# Shaping a minibinder against a bacterial monooxygenase

A phenylalanine on one of the target's strands sits at the heart of this site, close to a helix that presents an arginine and other long side chains. The target is an antibiotic biosynthesis monooxygenase from Pseudomonadota, and the binder is a helical protein of 93 residues.

Target sequence: MISRRTLIGWLALAPLLASAEENQQQAPKSDTAEQMYGLIGQLVAAPGKRDELASILINGIAGMPGCLSYIVSNDLQDDNALWVTEVWQSKAQHGASLSLDSVRQAIAKGRPLIAGFGQRVETLPLGGQGV

Starting binder: GLEEIKELIKKFKGEYREAAEKLLGIFEELLAENPGRDKEKVDQIKWAFKFLAQSVNIVQNPKSSDDDKVLARIFVPLTFKEIYDVIQELAAQ

A model of the two together, with the target as the first chain:
Amino acid sequence: MISRRTLIGWLALAPLLASAEENQQQAPKSDTAEQMYGLIGQLVAAPGKRDELASILINGIAGMPGCLSYIVSNDLQDDNALWVTEVWQSKAQHGASLSLDSVRQAIAKGRPLIAGFGQRVETLPLGGQGV
Amino acid sequence: GLEEIKELIKKFKGEYREAAEKLLGIFEELLAENPGRDKEKVDQIKWAFKFLAQSVNIVQNPKSSDDDKVLARIFVPLTFKEIYDVIQELAAQ
């Protein structure tokens, strides 16, 4: 173990970690009434971790104000991929959800299980059965 | 491999690039000391660097949506911390 390497690595990260934590404390939001807001996105799990990641996402969404639908689905062609489809009363409520403790905890638990993002599309839901 | 990760990190700006290059440098040194290190942790670090690159790209891209940038800004420090922590675990072996 090289003492110089260990010391330099730790000190170099401290300011970046502190700055990033400040950015996590508040998300900008507006309660202005808006149209519904939709997201369709793919998450790619680390090998062997898809089921665990799916469970964390499903359990982490309980009680999100303004969430009308949140569905986690296995990709039938890629054994590592999940699709998440979301419908919200407004974009502002989706933004506000990123500050919820339950959502932040789910993000933190899920982070090491995620190998990458796939396709991600914002949508304007026009209605439909179930929303 | 690490060559792909190096190319991804070259696209980072400012403090993101500096921090990522330092972490990658330490990781490279650990692998050079013992190429047979804990494969699970080595793979975890590689995945985390690639995920970090996606998250940083979202933050840096002016065309990313506001909510995508907020989410990516949450993931960036979590992923930096993960890489740092797992590198320290790897180094302690």

All structures and all shifts in binding described here come from computation, and no experiment has checked them.

At the outset, the binder's third and fourth helices cover the target's Phe117 and Arg111, while its second helix meets the target's N-terminal region. Each mutant is made from, and compared with, the best design so far, called the template. Substitutions always refer to the binder.

## 1. p.Lys81Tyr

With p.Lys81Tyr, in the fourth helix, predicted binding is sharply reduced. Neither side chain holds a steady contact with the target, yet the binder shifts its pose. Its Glu29 loses a salt bridge to target Arg5, and its Asp67 ends up near the like-charged target Glu122. The rearrangement may be the cost, though the contacts do not show why tyrosine causes it.

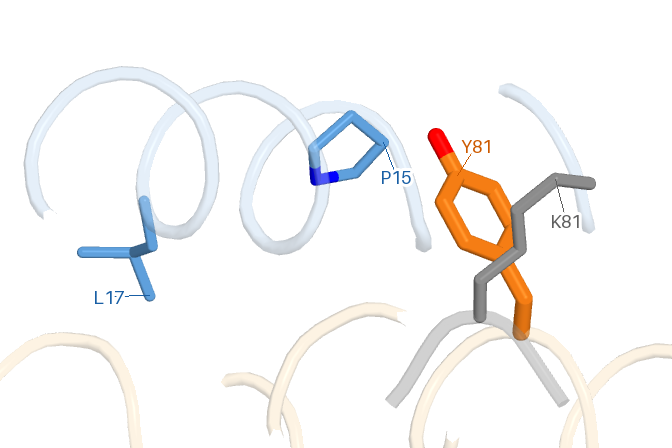
The p.Lys81Tyr substitution near target Pro15 and Leu17, with the old side chain in gray, the new one in orange and target residues in blue. Only one of the repeated predictions is pictured each time, with dashes for its possible hydrogen bonds; only those that persist from model to model count as bonds in the text.

## 2. p.Ser65Tyr

The p.Ser65Tyr mutant outperforms the template in silico. Serine, in the loop before the fourth helix, only grazes target Glu122, whereas tyrosine lies against both Val121 and Glu122. The larger ring probably helps by covering strand surface that serine cannot reach. Binder Asp67 also gains a salt bridge to target Lys91. This mutant becomes the template.

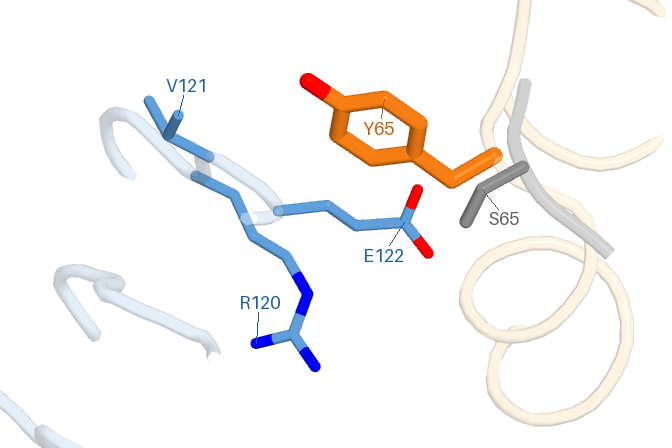
The p.Ser65Tyr substitution beside target Arg120, Val121 and Glu122.

## 3. p.Phe51Ile

Computed binding goes down steeply with p.Phe51Ile, in the third helix. Phenylalanine rests against target Arg111, Ile114, Gly116 and Phe117. Isoleucine adds Ala115 but gives up Arg111, and binder Ile58 loses touch with target Phe117. A broad, flat ring seems to span this patch better than a short, branched side chain, so phenylalanine stays.

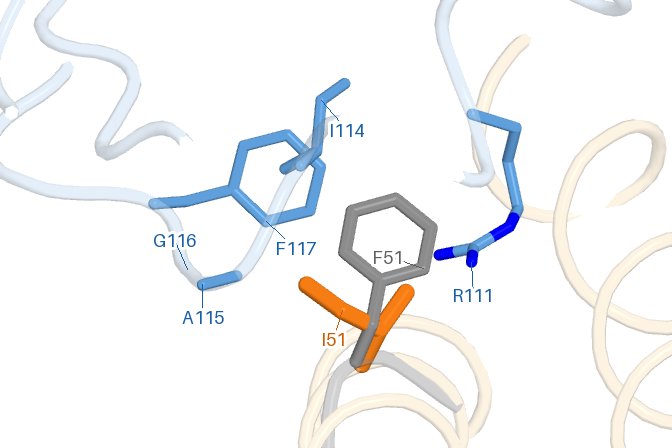
The p.Phe51Ile substitution among target Arg111, Ile114, Ala115, Gly116 and Phe117.

## 4. p.Tyr65Met, p.Phe80Tyr and p.Glu82Ala

Combining p.Tyr65Met in the loop with p.Phe80Tyr and p.Glu82Ala in the fourth helix gives a mutant that is predicted to bind far worse. It cannot be placed reliably on the target, so its contacts are unknown.

In the template, Tyr65 covers target Val121 and Glu122, Phe80 touches target Leu16, and Glu82 forms a salt bridge with target Arg111. The mutant removes a ring, adds a hydroxyl at a hydrophobic contact and deletes a charge. Any of these could be responsible, and none is kept.

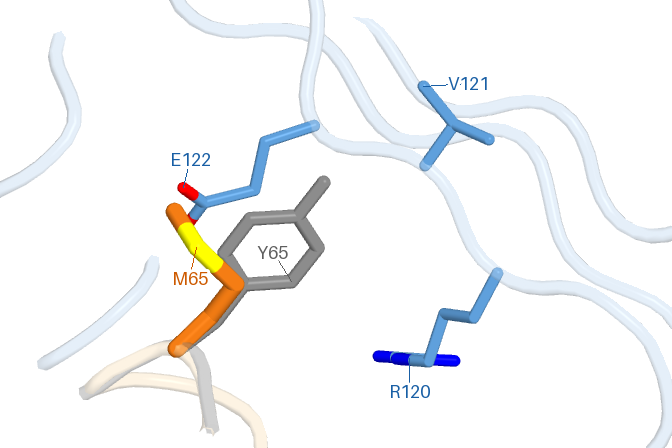
The p.Tyr65Met substitution near target Arg120, Val121 and Glu122, with the mutant laid onto the template's pose.

## 5. p.Leu78Phe, p.Tyr84Trp and p.Ala91Leu

A mutant carrying p.Leu78Phe, p.Tyr84Trp and p.Ala91Leu, all in the fourth helix, underperforms in silico. Binder position 78 adds target Ile107 to its contact with Ala108. The new tryptophan keeps target Trp10 and Leu13 and extends to Thr6 and Gly9, while binder position 91 trades target Ile2 for Arg5. Binder Lys81 loses contact with target Trp10.

The larger side chains touch more of the target but perhaps fit it less comfortably. No single substitution can be blamed, and the template stands.

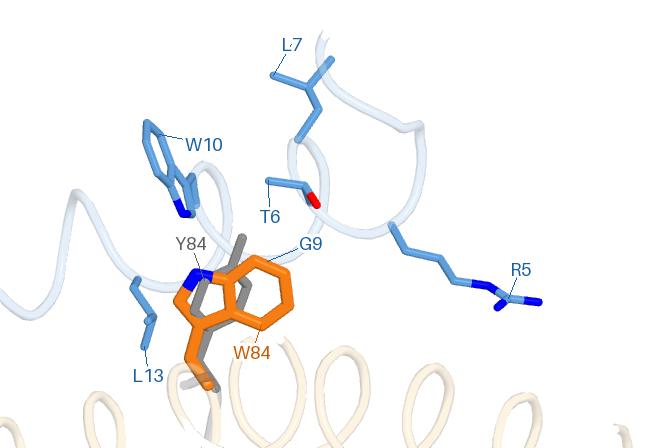
The p.Tyr84Trp substitution near target Thr6, Gly9, Trp10 and Leu13.

## 6. p.Arg17Lys

Predicted binding is essentially unchanged by p.Arg17Lys, in the second helix. Both residues are positive and neither engages the target steadily, so the interface has little to gain or lose. The template keeps arginine.

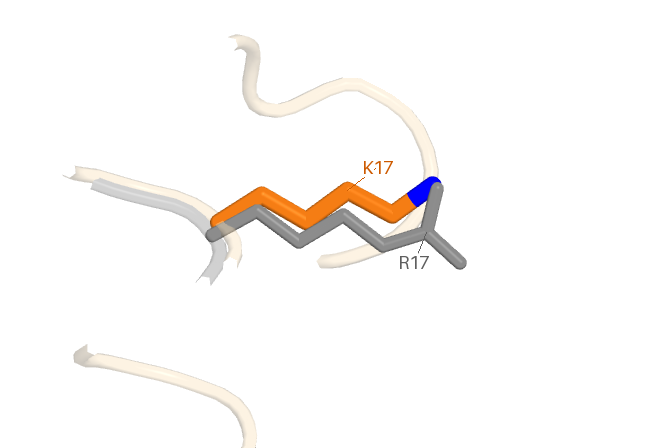
The p.Arg17Lys substitution, with no target residue close enough to draw.

## 7. p.Asp38Ser

The loop substitution p.Asp38Ser leaves computed binding about level. It removes a negative charge, but at a position with no lasting target contact before or after. Binder Lys81 slips off target Trp10 at no evident cost, and the substitution is not retained.

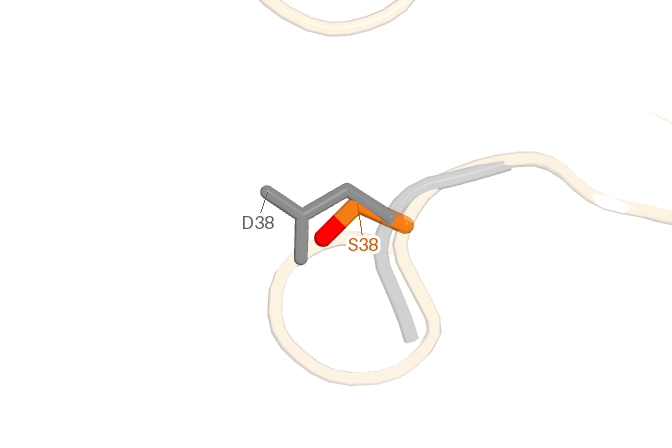
The p.Asp38Ser substitution, out of range of the target's residues.

## 8. p.Lys22Arg

With p.Lys22Arg, in the second helix, the binder is predicted to bind about as well as before. Lysine just brushes target Ala12, while arginine settles against target Ile8. The new contact brings no clear benefit, so lysine remains.

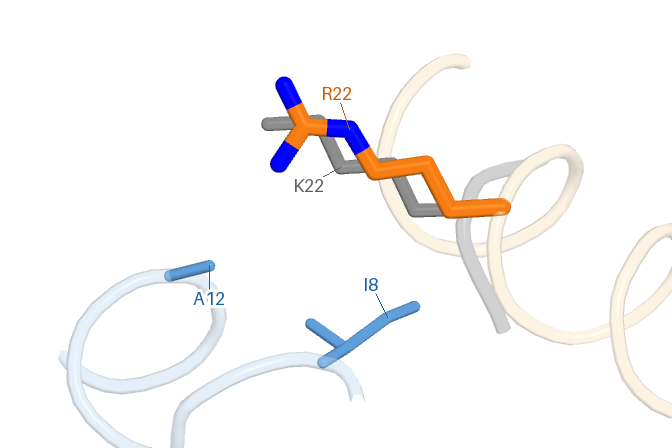
The p.Lys22Arg substitution beside target Ile8 and Ala12.

## 9. p.Gln60Asn

Computed binding goes up with p.Gln60Asn, in the third helix. The substitution shortens an amide side chain by one carbon, and neither version makes steady contact with the target. The contacts do not explain the gain, but Asn60 joins the template.

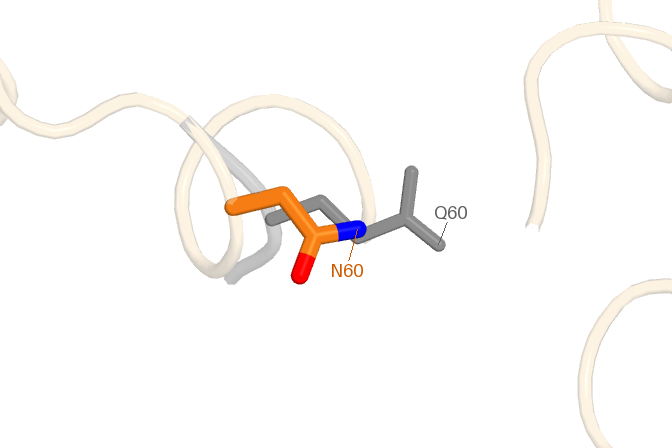
The p.Gln60Asn substitution, with no target residue near enough to show.

## 10. p.Trp47Arg, p.Asn57Asp and p.Asp67Asn

With p.Trp47Arg and p.Asn57Asp in the third helix and p.Asp67Asn in the fourth, predicted binding is improved. Where tryptophan touches target Pro47, arginine lies along both Ala46 and Pro47. Binder position 57 has no steady partner in either form.

Asn67 keeps the aspartate's hydrogen bond and packing with target His94, but exchanges the salt bridge to target Lys91 for a hydrogen bond to that residue's backbone. Unlike a carboxylate, an amide can donate such a bond. Binder Asp66 takes over the salt bridge, and binder Leu71 and Leu78 gain contacts with target Leu98 and Ile107, respectively. This closer fit may explain the result, but the credit belongs to the set, and all three substitutions enter the template.

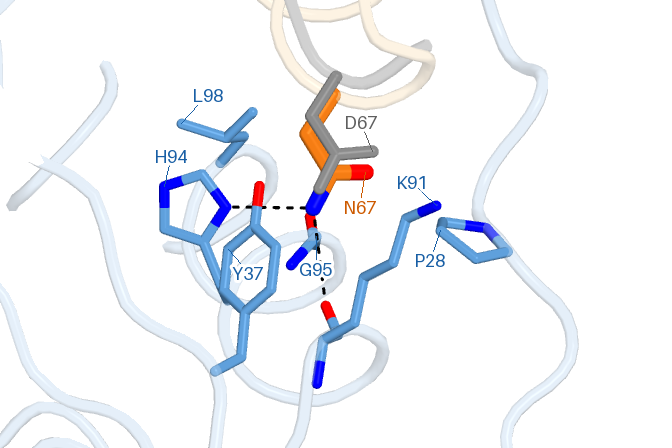
The p.Asp67Asn substitution near target Lys91, His94, Gly95 and Leu98.

## 11. p.Glu15Asp

In silico, the p.Glu15Asp mutant roughly matches the template. Glutamate, in the second helix, leans on target Leu16, and the shorter aspartate no longer holds that contact. It appears to contribute little, and the template is left as it is.

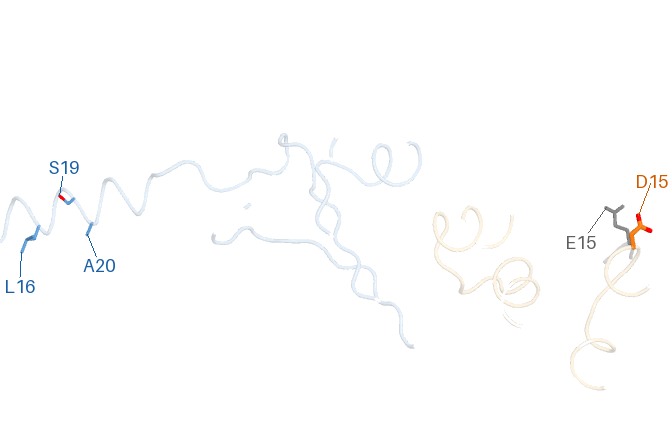
The p.Glu15Asp substitution near target Leu16, Ser19 and Ala20.

## 12. p.Phe51Ile

Made on the current template, p.Phe51Ile is predicted to bind worse. Isoleucine again picks up target Ala115 and loses Arg111, and this time binder Leu71 also parts from target Phe117. Binder Leu78 gains a contact with target Arg111, which evidently does not compensate. Losses on two different templates suggest that this patch prefers the aromatic ring, and Phe51 is retained.

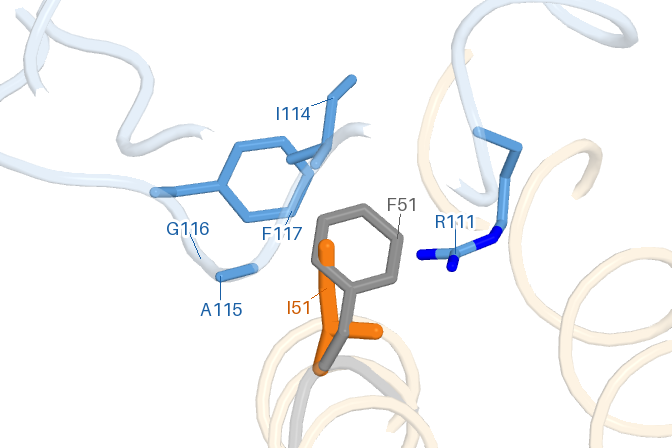
The p.Phe51Ile substitution against target Arg111, Ile114, Ala115, Gly116 and Phe117.

## 13. p.Glu15Asp, p.Lys22Arg and p.Arg73Ile

Together, p.Glu15Asp and p.Lys22Arg in the second helix and p.Arg73Ile in the fourth leave predicted binding about the same. Asp15 loosens the contact with target Leu16. Lys22 rests on target Ile8 in this template, whereas Arg22 only skims Ala12. Ile73 sits against target Asn23, which the arginine hardly reaches. These small changes may cancel or may simply matter little, and none is carried forward.

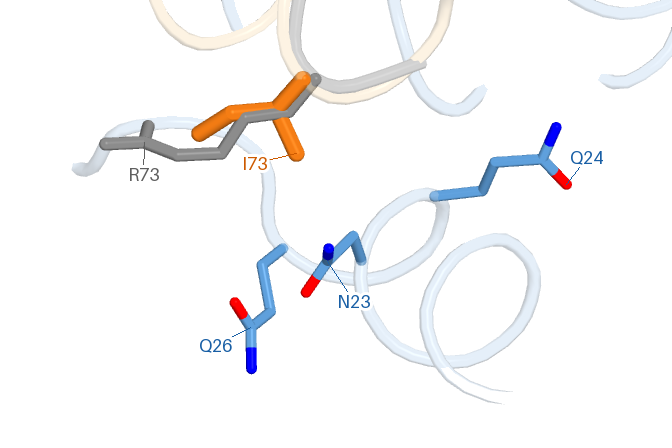
The p.Arg73Ile substitution near target Asn23, Gln24 and Gln26.

## 14. p.Arg73Lys

Computed binding holds about steady with p.Arg73Lys. Arginine grazes target Asn23 and Gln24, and lysine grazes only Asn23. Exchanging positive side chains at such a light contact seems to make little difference, so Arg73 stays.

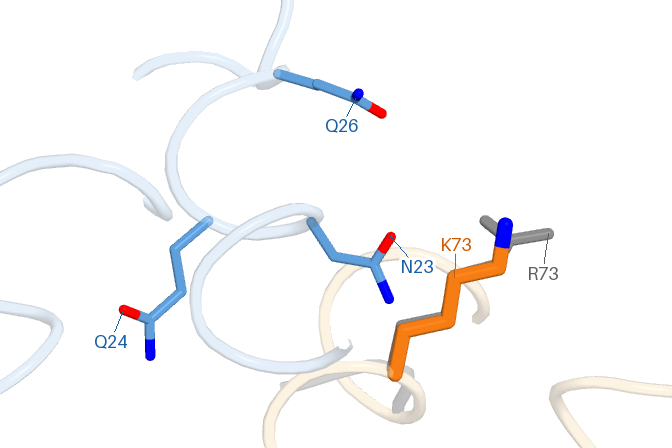
The p.Arg73Lys substitution beside target Asn23, Gln24 and Gln26.

## 15. p.Lys22Arg

Alone on the current template, p.Lys22Arg performs much like its parent in silico. The contact with target Ile8 gives way to a faint one with Ala12, and binder Ile26 and Tyr84 also lose packing and a backbone hydrogen bond, respectively, at target Ile8. Position 22 has now gained and lost that partner without clear effect, which suggests a dispensable contact. The template keeps lysine.

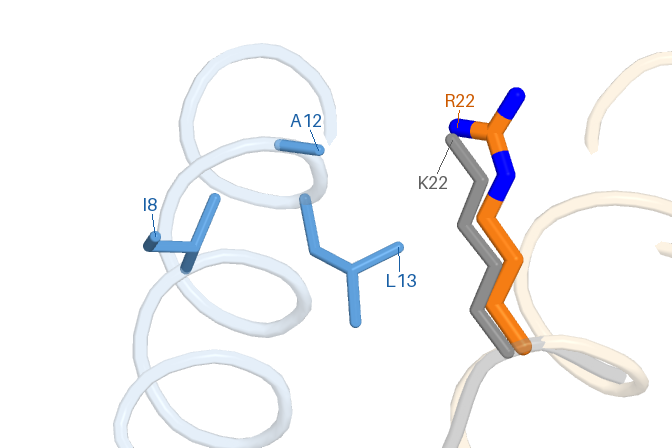
The p.Lys22Arg substitution near target Ile8, Ala12 and Leu13.

## 16. p.Glu29Asp

Predicted binding barely moves with p.Glu29Asp, in the second helix. Glutamate forms a salt bridge with target Arg5, while the shorter aspartate only rests against it. Binder Glu33 also pairs with that arginine, which may cushion the loss. The substitution is not adopted.

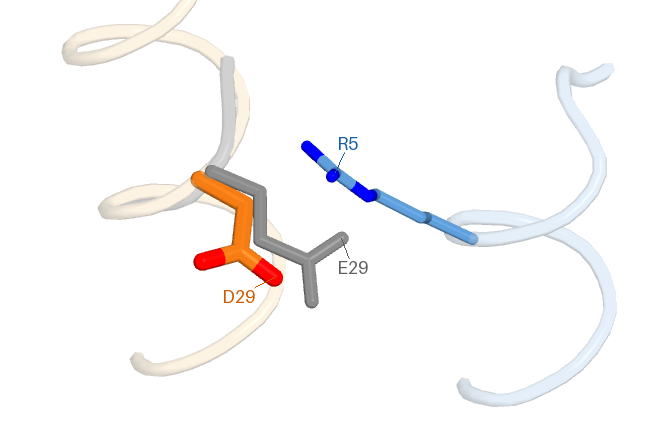
The p.Glu29Asp substitution next to target Arg5.

## The resulting design

The best design is the template established by mutant 10, carrying p.Trp47Arg, p.Asn57Asp, p.Gln60Asn, p.Ser65Tyr and p.Asp67Asn. It is predicted to bind far better than the starting binder, with a confidently modelled interface.

Final binder: GLEEIKELIKKFKGEYREAAEKLLGIFEELLAENPGRDKEKVDQIKRAFKFLAQSVDIVNNPKSYDNDKVLARIFVPLTFKEIYDVIQELAAQ

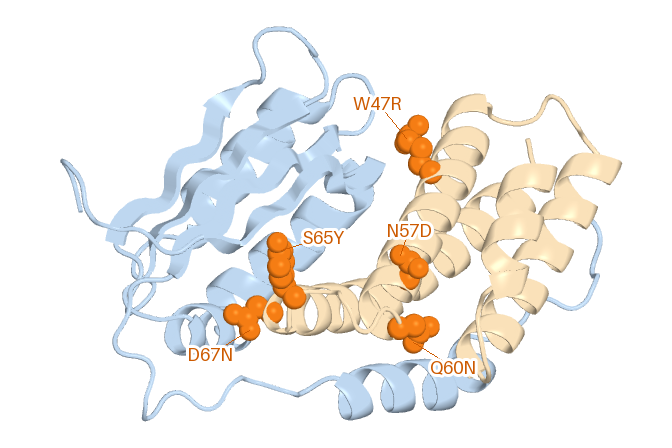
The final complex, with the target in pale blue, the binder in pale orange and side chains that differ from the start as orange spheres.

## What this target wants

The predictions favor a hydrophobic center over target Ile107, Arg111, Ile114 and Phe117, with an aromatic ring at binder position 51. Binder Ile58, Leu71 and Phe75 complete it in the model, though they are never varied here. They also favor tyrosine over serine at binder position 65, where the ring covers target Val121 and Glu122.

Around this center, the modelled binder meets positive target residues with acidic side chains: Glu82 with target Arg111, Asp68 with Arg120, Asp66 with Lys91, and Glu29 and Glu33 with Arg5. Binder Asn67 hydrogen-bonds to target Lys91 and His94, Arg47 lies along target Pro47, and Tyr84 sits against target Trp10 and Leu13. Asn67 and Arg47 are supported only as a set with Asp57, while Asn60 is favored for reasons the contacts do not reveal.

The predictions argue against isoleucine at binder position 51, tyrosine at 81, enlarging 78, 84 and 91 together, and combining methionine at 65 with tyrosine at 80 and alanine at 82. The substitutions tried at binder positions 15, 17, 22, 29, 38 and 73 are tolerated but bring no clear computed gain.